Mutating a minibinder against a bacterial Roadblock/LC7 domain protein

The target is a bacterial Roadblock/LC7 domain protein: MSLTSELEELKGFKDFLILDEQGKVLLRQAKGAGFSQGVLSGYLASVYSIADRTTMPFTSNITEISFDGEGGSVLVMKGKDKYFMLLLEGTPSMGIARLKLRTLVDNYEQ

The starting design is a minibinder of 69 residues: MFLFSKDMPIYSMYFTSDDGQKFDAEVKRRYYDEDTNELVLELRVTFNGKTRPAVAYIDLDTGRVRVVI

Modelled complex:
Amino acid sequence: MSLTSELEELKGFKDFLILDEQGKVLLRQAKGAGFSQGVLSGYLASVYSIADRTTMPFTSNITEISFDGEGGSVLVMKGKDKYFMLLLEGTPSMGIARLKLRTLVDNYEQ
Amino acid sequence: MFLFSKDMPIYSMYFTSDDGQKFDAEVKRRYYDEDTNELVLELRVTFNGKTRPAVAYIDLDTGRVRVVI
């Protein structure tokens, strides 16, 4: 059973990446053709910049981000020293997606 | 679809801190600045029932972001 198989079963699953703190892609599972790794790494950095800057000084450590937009959603979770990025198309079940991603993150870093 | 495209609207963002605090960021207005090649997001950030504005400027050439509170 692959590491990402439960994520790949999510409604709307499009792309999943594990990145290190420098934005280097350590693992990727995409459904079909996807965006370049450099583009996705840059978007992760942008997403965290927005989160960090808008939540200062109330917190110094954002560990979960979700973005909802036309045609899909992005879910990001921060582990100890890695980022886990999930892209979903259409109208996904975000509660289920969040649960499955959290489980993957916790297991990956055990 | 992709998150920071001049053609793809983003409606809302949600942030959770390591101690469980939750922030809700609604995109009030989004526009593309052709002169600077930036996507601009005008946000309303809510935390503990209080709201403050923020503006994120996303440079589509570099991916760099600056935020004005």
């Amino acid at each position: 059973m692959s590491l990402t198989s439960e994520l790949e079963e999510l409604k709307g699953f499009k792309d999943f990446l594990i990145l290190d703190e420098q934005g280097k892609v350590l693992l990727r599972q995409a459904k079909g053709a996807g965006f370049s790794q450099g583009v996705l790494s840059g978007y992760l950095a942008s997403v965290y910049s927005i989160a960090d800057r808008t939540t200062m000084p109330f917190t110094s450590n954002i560990t979960e981000i979700s973005f909802d937009g036309e045609g899909g959603s992005v879910l990001v979770m921060k582990g100890k020293d890695k980022y886990f990025m999930l892209l979903l198309e259409g109208t996904p079940s975000m509660g289920i997606a969040r649960l499955k991603l959290r489980t993957l993150v916790d297991n990956y870093e055990q | 679809m992709f998150l920071f495209s001049k053609d793809m609207p983003i409606y809302s963002m949600y942030f959770t801190s390591d101690d469980g605090q939750k922030f809700d960021a609604e995109v009030k207005r989004r526009y593309y600045d052709e002169d600077t090649n930036e996507l601009v997001l005008e946000l309303r950030v809510t935390f503990n029932g209080k709201t403050r504005p923020a503006v994120a400027y996303i440079d589509l050439d570099t991916g760099r972001v600056r935020v004005v509170i």

All structures here, and all verdicts on whether a mutation strengthens, weakens or maintains binding, are computed rather than measured.

The first mutant changes the binder's F to L at position 2 and F to Y at position 23. F2, in the N-terminal loop, lies against the target's F35, V39, L40, Y43 and L87, while F23, on the second strand, rests on its T55, F58 and T59. Predicted affinity is about the same, so the starting sequence remains the working design. L2 reaches only F35, and Y23 keeps the old ring's partners. The broad contact made by F2 seems dispensable in this setting.

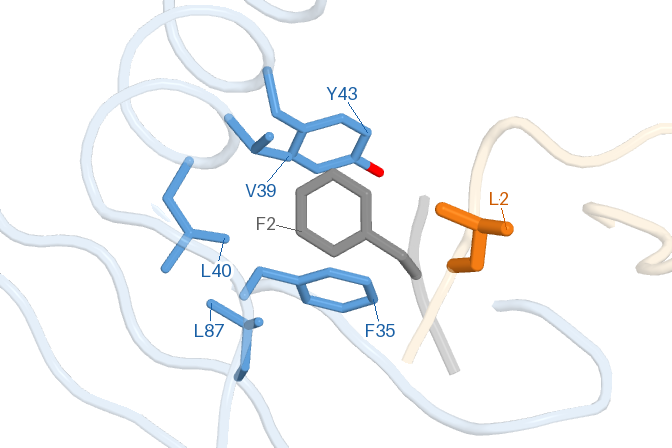
F to L at position 2 with target F35, V39, L40, Y43 and L87; in the close-ups, old side chains are gray, new ones orange and target residues blue. Throughout, dashed lines are the polar contacts of just the one model drawn; the text counts only contacts that most of the models share.

Next comes F to N at position 4, in the same loop. F4 touches the target's Y43, S46, V47, I50 and F67, and its backbone hydrogen-bonds to Y43. The prediction is essentially level, and the mutation is not kept. N4 makes no lasting contact, while the binder's F2 and L3 shift partners. The loop may be able to resettle, though the contacts do not really explain why losing this ring costs so little.

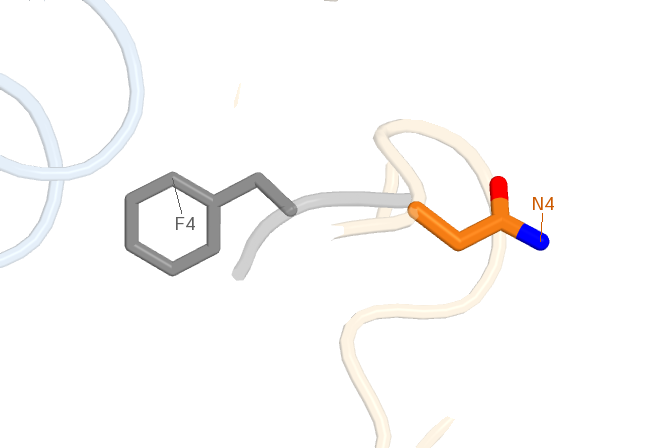
F to N at position 4, with the old binder laid onto the new pose and no target residue near enough to draw.

Another mutant combines Y to R at position 14, T to V at position 16 and F to V at position 23. On the binder's first strand, Y14 pairs backbone to backbone with the target's S66, and T16 with its T63 and E64. F23 sits on target T55, F58 and T59. The result is a predicted gain, and all three mutations enter the working design. The pairing survives, V16 adds packing against E64, and V23 still covers T55 and F58. Valine favors strands and may steady this edge, whereas R14 comes near the like charge of target R98. The credit cannot be divided among them.

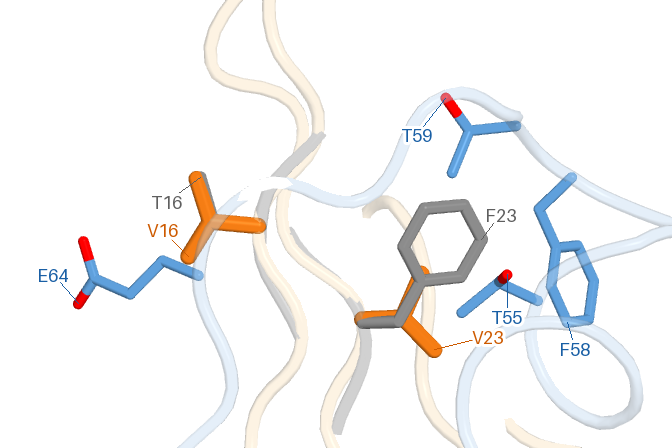
T to V at position 16 and F to V at position 23, with target T55, F58, T59 and E64.

V to G at position 23 is then tried with V to A at position 67. The binder's V23 touches target T55 and F58, and its V67, on the fifth strand, lies against target R53. Predicted affinity falls sharply. G23 has no stable contact and A67 only grazes R53. Both mutations strip nonpolar surface from the same stretch of target helix, and glycine may also loosen the binder's sheet, so either could be responsible.

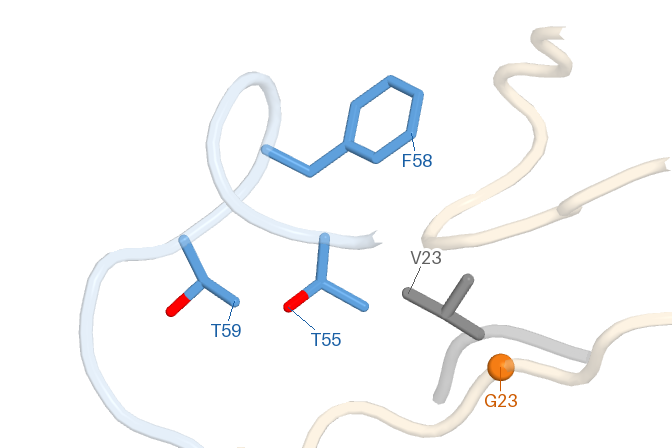
V to G at position 23, with target T55, F58 and T59.

The following mutant carries I to E at position 10, F to E at position 15 and V to L at position 16. I10 touches the target's F67, F15 nestles among its A51, T54, T55, I62, I65 and F67, and V16 pairs with its T63 and E64. This one comes out far behind in the prediction. No reliable pose emerges, so new contacts cannot be read. Burying a carboxylate in F15's largely nonpolar pocket is a plausible cause, but the other mutations may contribute.

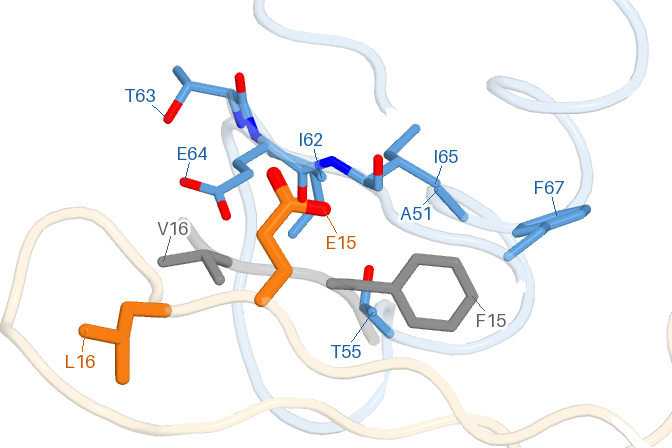
F to E at position 15 and V to L at position 16, laid onto the earlier design's pose, with target A51, T55, I62, T63, E64, I65 and F67.

At position 17, at the end of the binder's first strand, S changes to N. The serine rests against target T59. The mutant is superior by the score and becomes the working design. N17 forms a hydrogen bond to T59, probably because the longer amide reaches a partner that serine could only touch. As the sole mutation, it can take the credit.

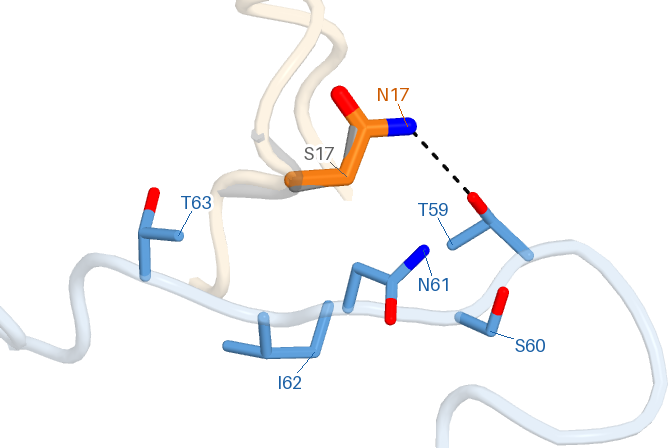
S to N at position 17, with target T59, S60, N61, I62 and T63.

Two loop mutations follow, Y to P at position 11 and I to T at position 69. Y11 makes a backbone hydrogen bond with the target's D68 and touches its G69 and E70. I69, the binder's C-terminal residue, lies on target P57 and F58. Predicted affinity rises, and both are carried forward. P11 only brushes the target and T69 keeps just P57, although the binder's S12 gains a hydrogen bond to the backbone of D68. Proline may preorganize the loop leading into the strand, but this pair does not separate its effect from the threonine's.

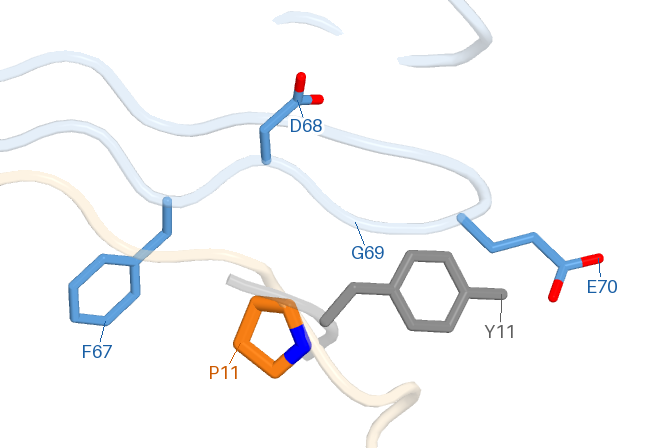
Y to P at position 11, with target F67, D68, G69 and E70.

The next mutant has P to R at position 11, K to V at position 22 and T to H at position 69. P11 skims the target's F67, D68 and G69, K22 has no steady partner, and T69 touches target P57. There is a predicted loss, so the working design stands. R11 restores the backbone bond to D68, V22 stays out of contact, and H69 hydrogen-bonds to the backbone of target R53. The binder's M1 and F2 give up some packing, which may offset these additions.

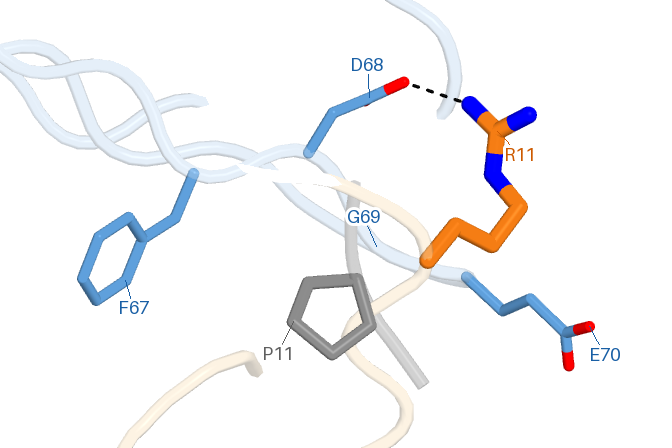
P to R at position 11, with target F67, D68, G69 and E70.

P to R at position 11 is also tested alone, replacing the proline that skims target F67, D68 and G69. It comes out behind in the prediction. Yet R11 makes a backbone bond and a salt bridge with D68, and hydrogen-bonds to the backbone of G69. Meanwhile the binder's F2 loses its bond to target Y43. I would infer that proline's restraint on the loop is worth more than these polar contacts, which must compete with water.

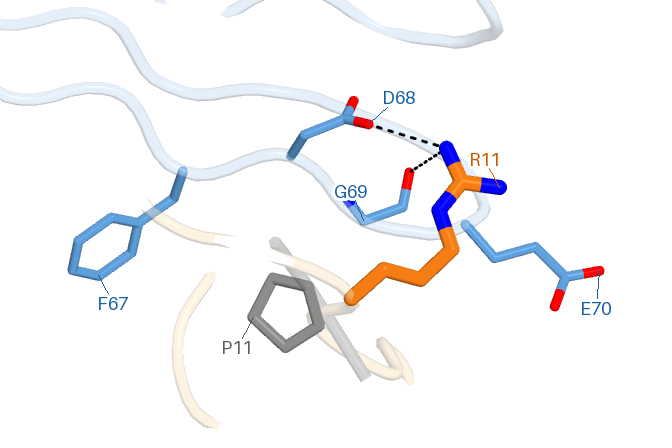
The lone P to R mutation at position 11, with target F67, D68, G69 and E70.

Then comes M to K at position 8, a binder loop residue with no consistent target contact in the working design. The predicted loss is large. K8 finds no steady partner either, while the binder's M1 loses target G71 and its F2 loses S73 and L88. The methionine may help organize the loop from within, but direct contacts do not explain the result.

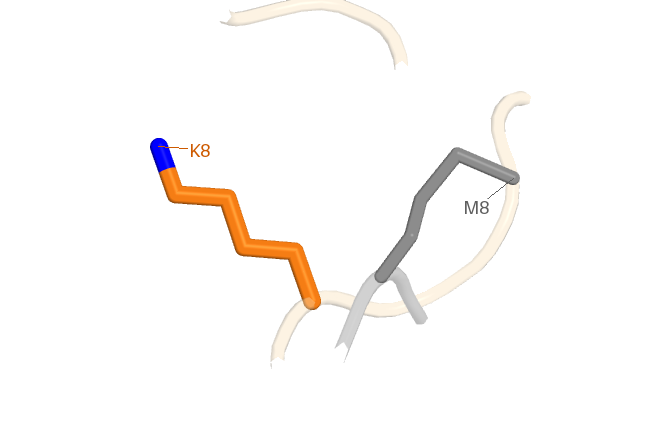
M to K at position 8, with the old binder laid onto the new pose and no target residue within drawing range.

Another combination is P to R at position 11, M to G at position 13 and D to E at position 18. P11 lies lightly by target D68, M13 on the first strand rests on target F67, and D18 pairs through its backbone with target N61. Predicted affinity falls steeply. R11 bonds to the D68 backbone and E18 adds a hydrogen bond to N61, but G13 scarcely reaches F67. Losing both the proline and the methionine probably leaves the entry to the strand too flexible and poorly packed.

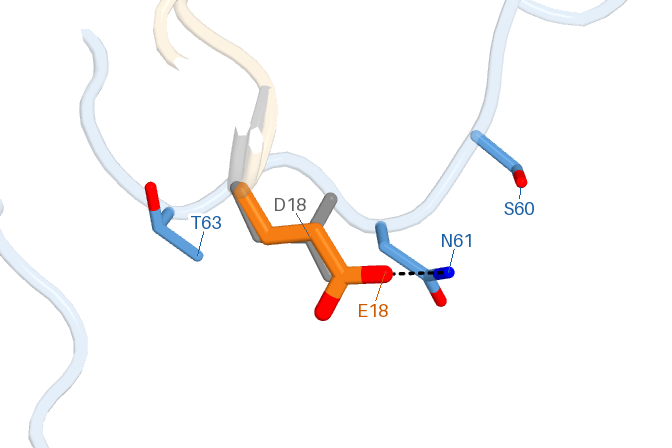
D to E at position 18, with target S60, N61 and T63.

P to R at position 11 and D to E at position 18 are next joined by R to K at position 52. P11 skims target D68, D18 pairs with target N61, and R52, on the fourth strand, touches target F58. The mutant is inferior by the score. R11 forms its salt bridge, E18 its added hydrogen bond, and K52 stays on F58. The outcome resembles that of arginine 11 alone, which may be enough to account for it.

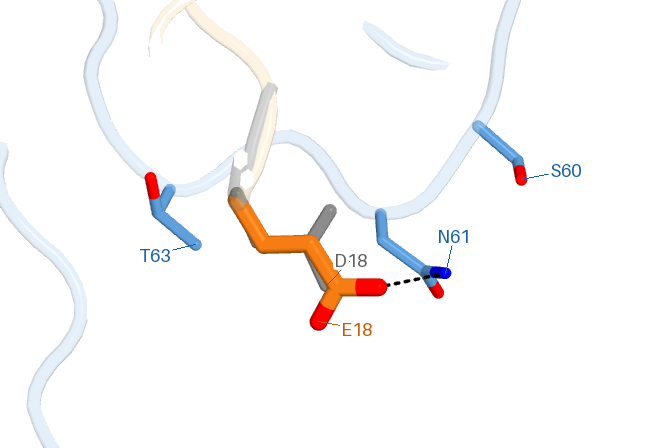
D to E at position 18 in this triple mutant, beside target S60, N61 and T63.

M to K at position 8 is now paired with D to E at position 18. M8 has no steady target partner, and D18 lies against target N61. The pair comes out far behind in the prediction. K8 remains out of contact, and E18 again hydrogen-bonds to N61. That bond evidently cannot make up for the lysine, which gives a large predicted loss by itself.

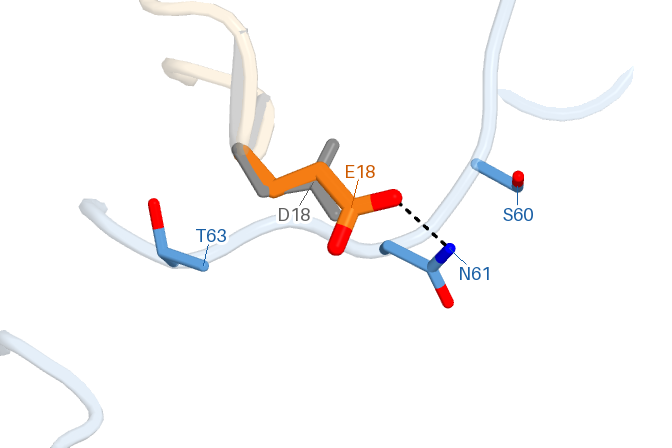
D to E at position 18 in this double mutant, beside target S60, N61 and T63.

A further mutant puts M to K at position 8 together with P to R at position 11. M8 makes no regular target contact, and P11 only a faint one around target D68. Predicted affinity falls, though less than with the lysine alone. K8 now touches target G71, and R11 forms a salt bridge with D68. The penalties do not simply add, perhaps because both mutations disturb the same loop, and without proline it can accommodate lysine differently.

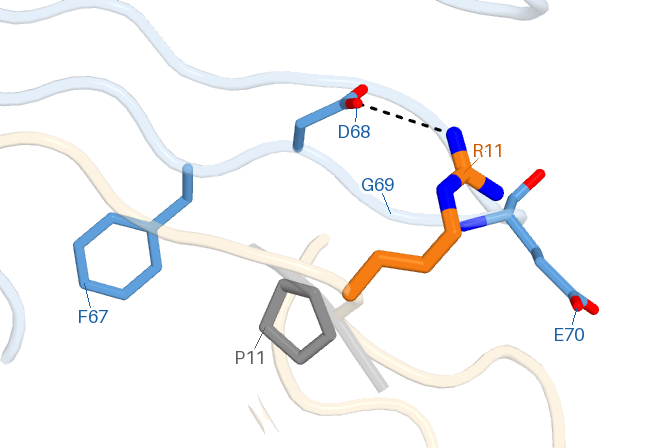
P to R at position 11 in this double mutant, with target F67, D68, G69 and E70.

The next set is M to G at position 13, D to E at position 18 and T to H at position 69, whose original residues touch the target's F67, N61 and P57 respectively. This gives a predicted loss. G13 largely lets go of F67, while E18 hydrogen-bonds to N61 and H69 to the backbone of target R53. The missing methionine is a reasonable suspect, though it is not isolated. The loss is milder than when glycine 13 accompanies arginine 11, possibly because the retained P11 now leans on F67.

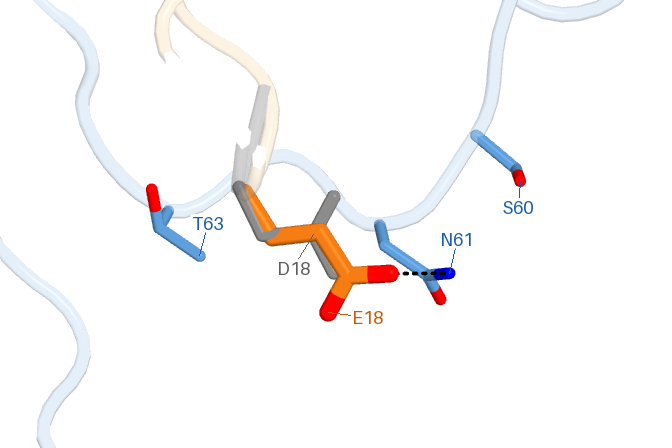
D to E at position 18, shown with target S60, N61 and T63.

M to N at position 1 is combined with P to R at position 11 and M to G at position 13. M1 lies over the target's G69, G71 and G72, P11 skims its D68, and M13 rests on its F67. The mutant is far inferior by the score. N1 sits loosely near target G42, Y43 and S46, R11 bonds to the D68 backbone, and G13 hardly meets F67. The mutations at 11 and 13 have already featured together in a large predicted loss, so this says little about position 1.

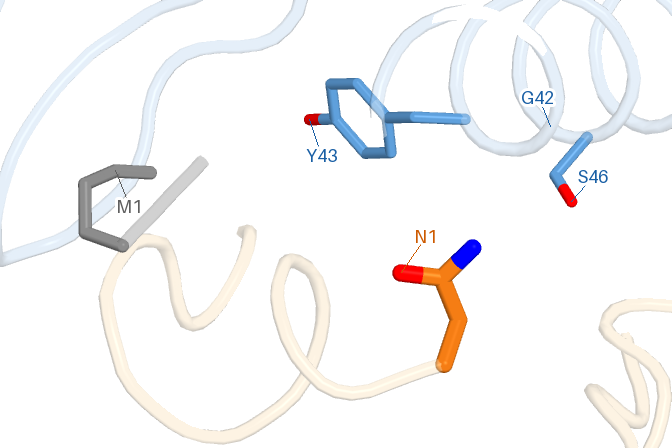
M to N at position 1, with the old binder laid onto the new pose and target G42, Y43 and S46 drawn.

At position 3, L changes to A. This binder loop leucine sits against the target's F35, V39 and Y43. Predicted affinity drops markedly. A3 only grazes Y43, and the binder's M1 and F2 lose contacts as well. The leucine probably anchors the N-terminal loop on this hydrophobic patch, which a methyl group is too short to cover.

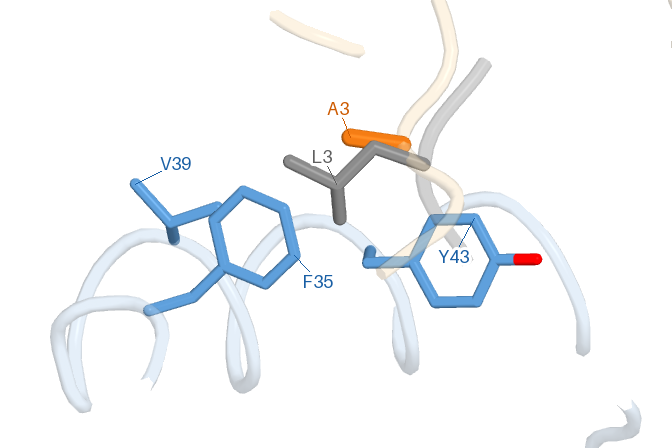
L to A at position 3, with target F35, V39 and Y43.

The best design overall is the working design, with P11, R14, V16, N17, V23 and T69 as its changes from the start. It comes out far ahead of the starting design in the prediction, and its interface is modelled with confidence.

Its sequence is: MFLFSKDMPIPSMRFVNDDGQKVDAEVKRRYYDEDTNELVLELRVTFNGKTRPAVAYIDLDTGRVRVVT

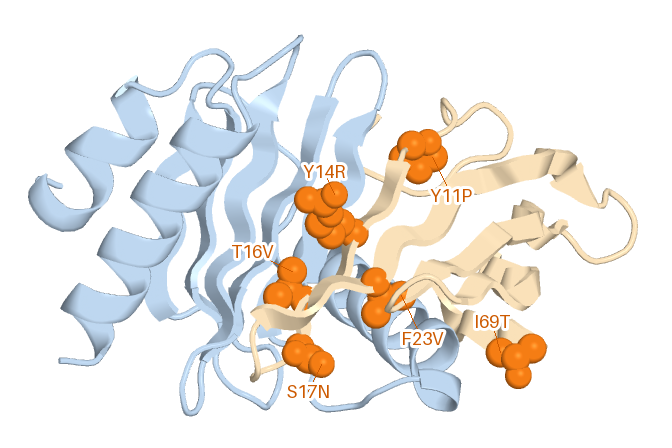
The whole final complex, with the target pale blue, the binder pale orange and side chains that differ from the start as orange spheres.

The predictions favor a binder that extends the target's sheet, with binder residues 12 to 18 pairing along target N61 to D68, and that covers the neighboring helix with nonpolar side chains. On the binder, that means F15 in the pocket by target I62 and I65, M13 on target F67, and valines at 23 and 67 against target T55 and R53, although the evidence for these comes from combined mutations. Single mutations give firmer support for leucine at 3 on the target's F35, V39 and Y43, and for asparagine at 17 bonding to its T59. They also favor methionine over lysine at 8 and proline over arginine at 11, apparently to shape the loop. Binder positions 2 and 4 look more forgiving, at least in the starting design.

The predictions argue against trimming the binder's hydrophobic side chains to glycine or alanine, placing charge in the pocket around position 15, or trading the loop's proline for extra polar contacts. On this target, an added salt bridge or hydrogen bond seems to help only if the packing and loop shape around it are preserved.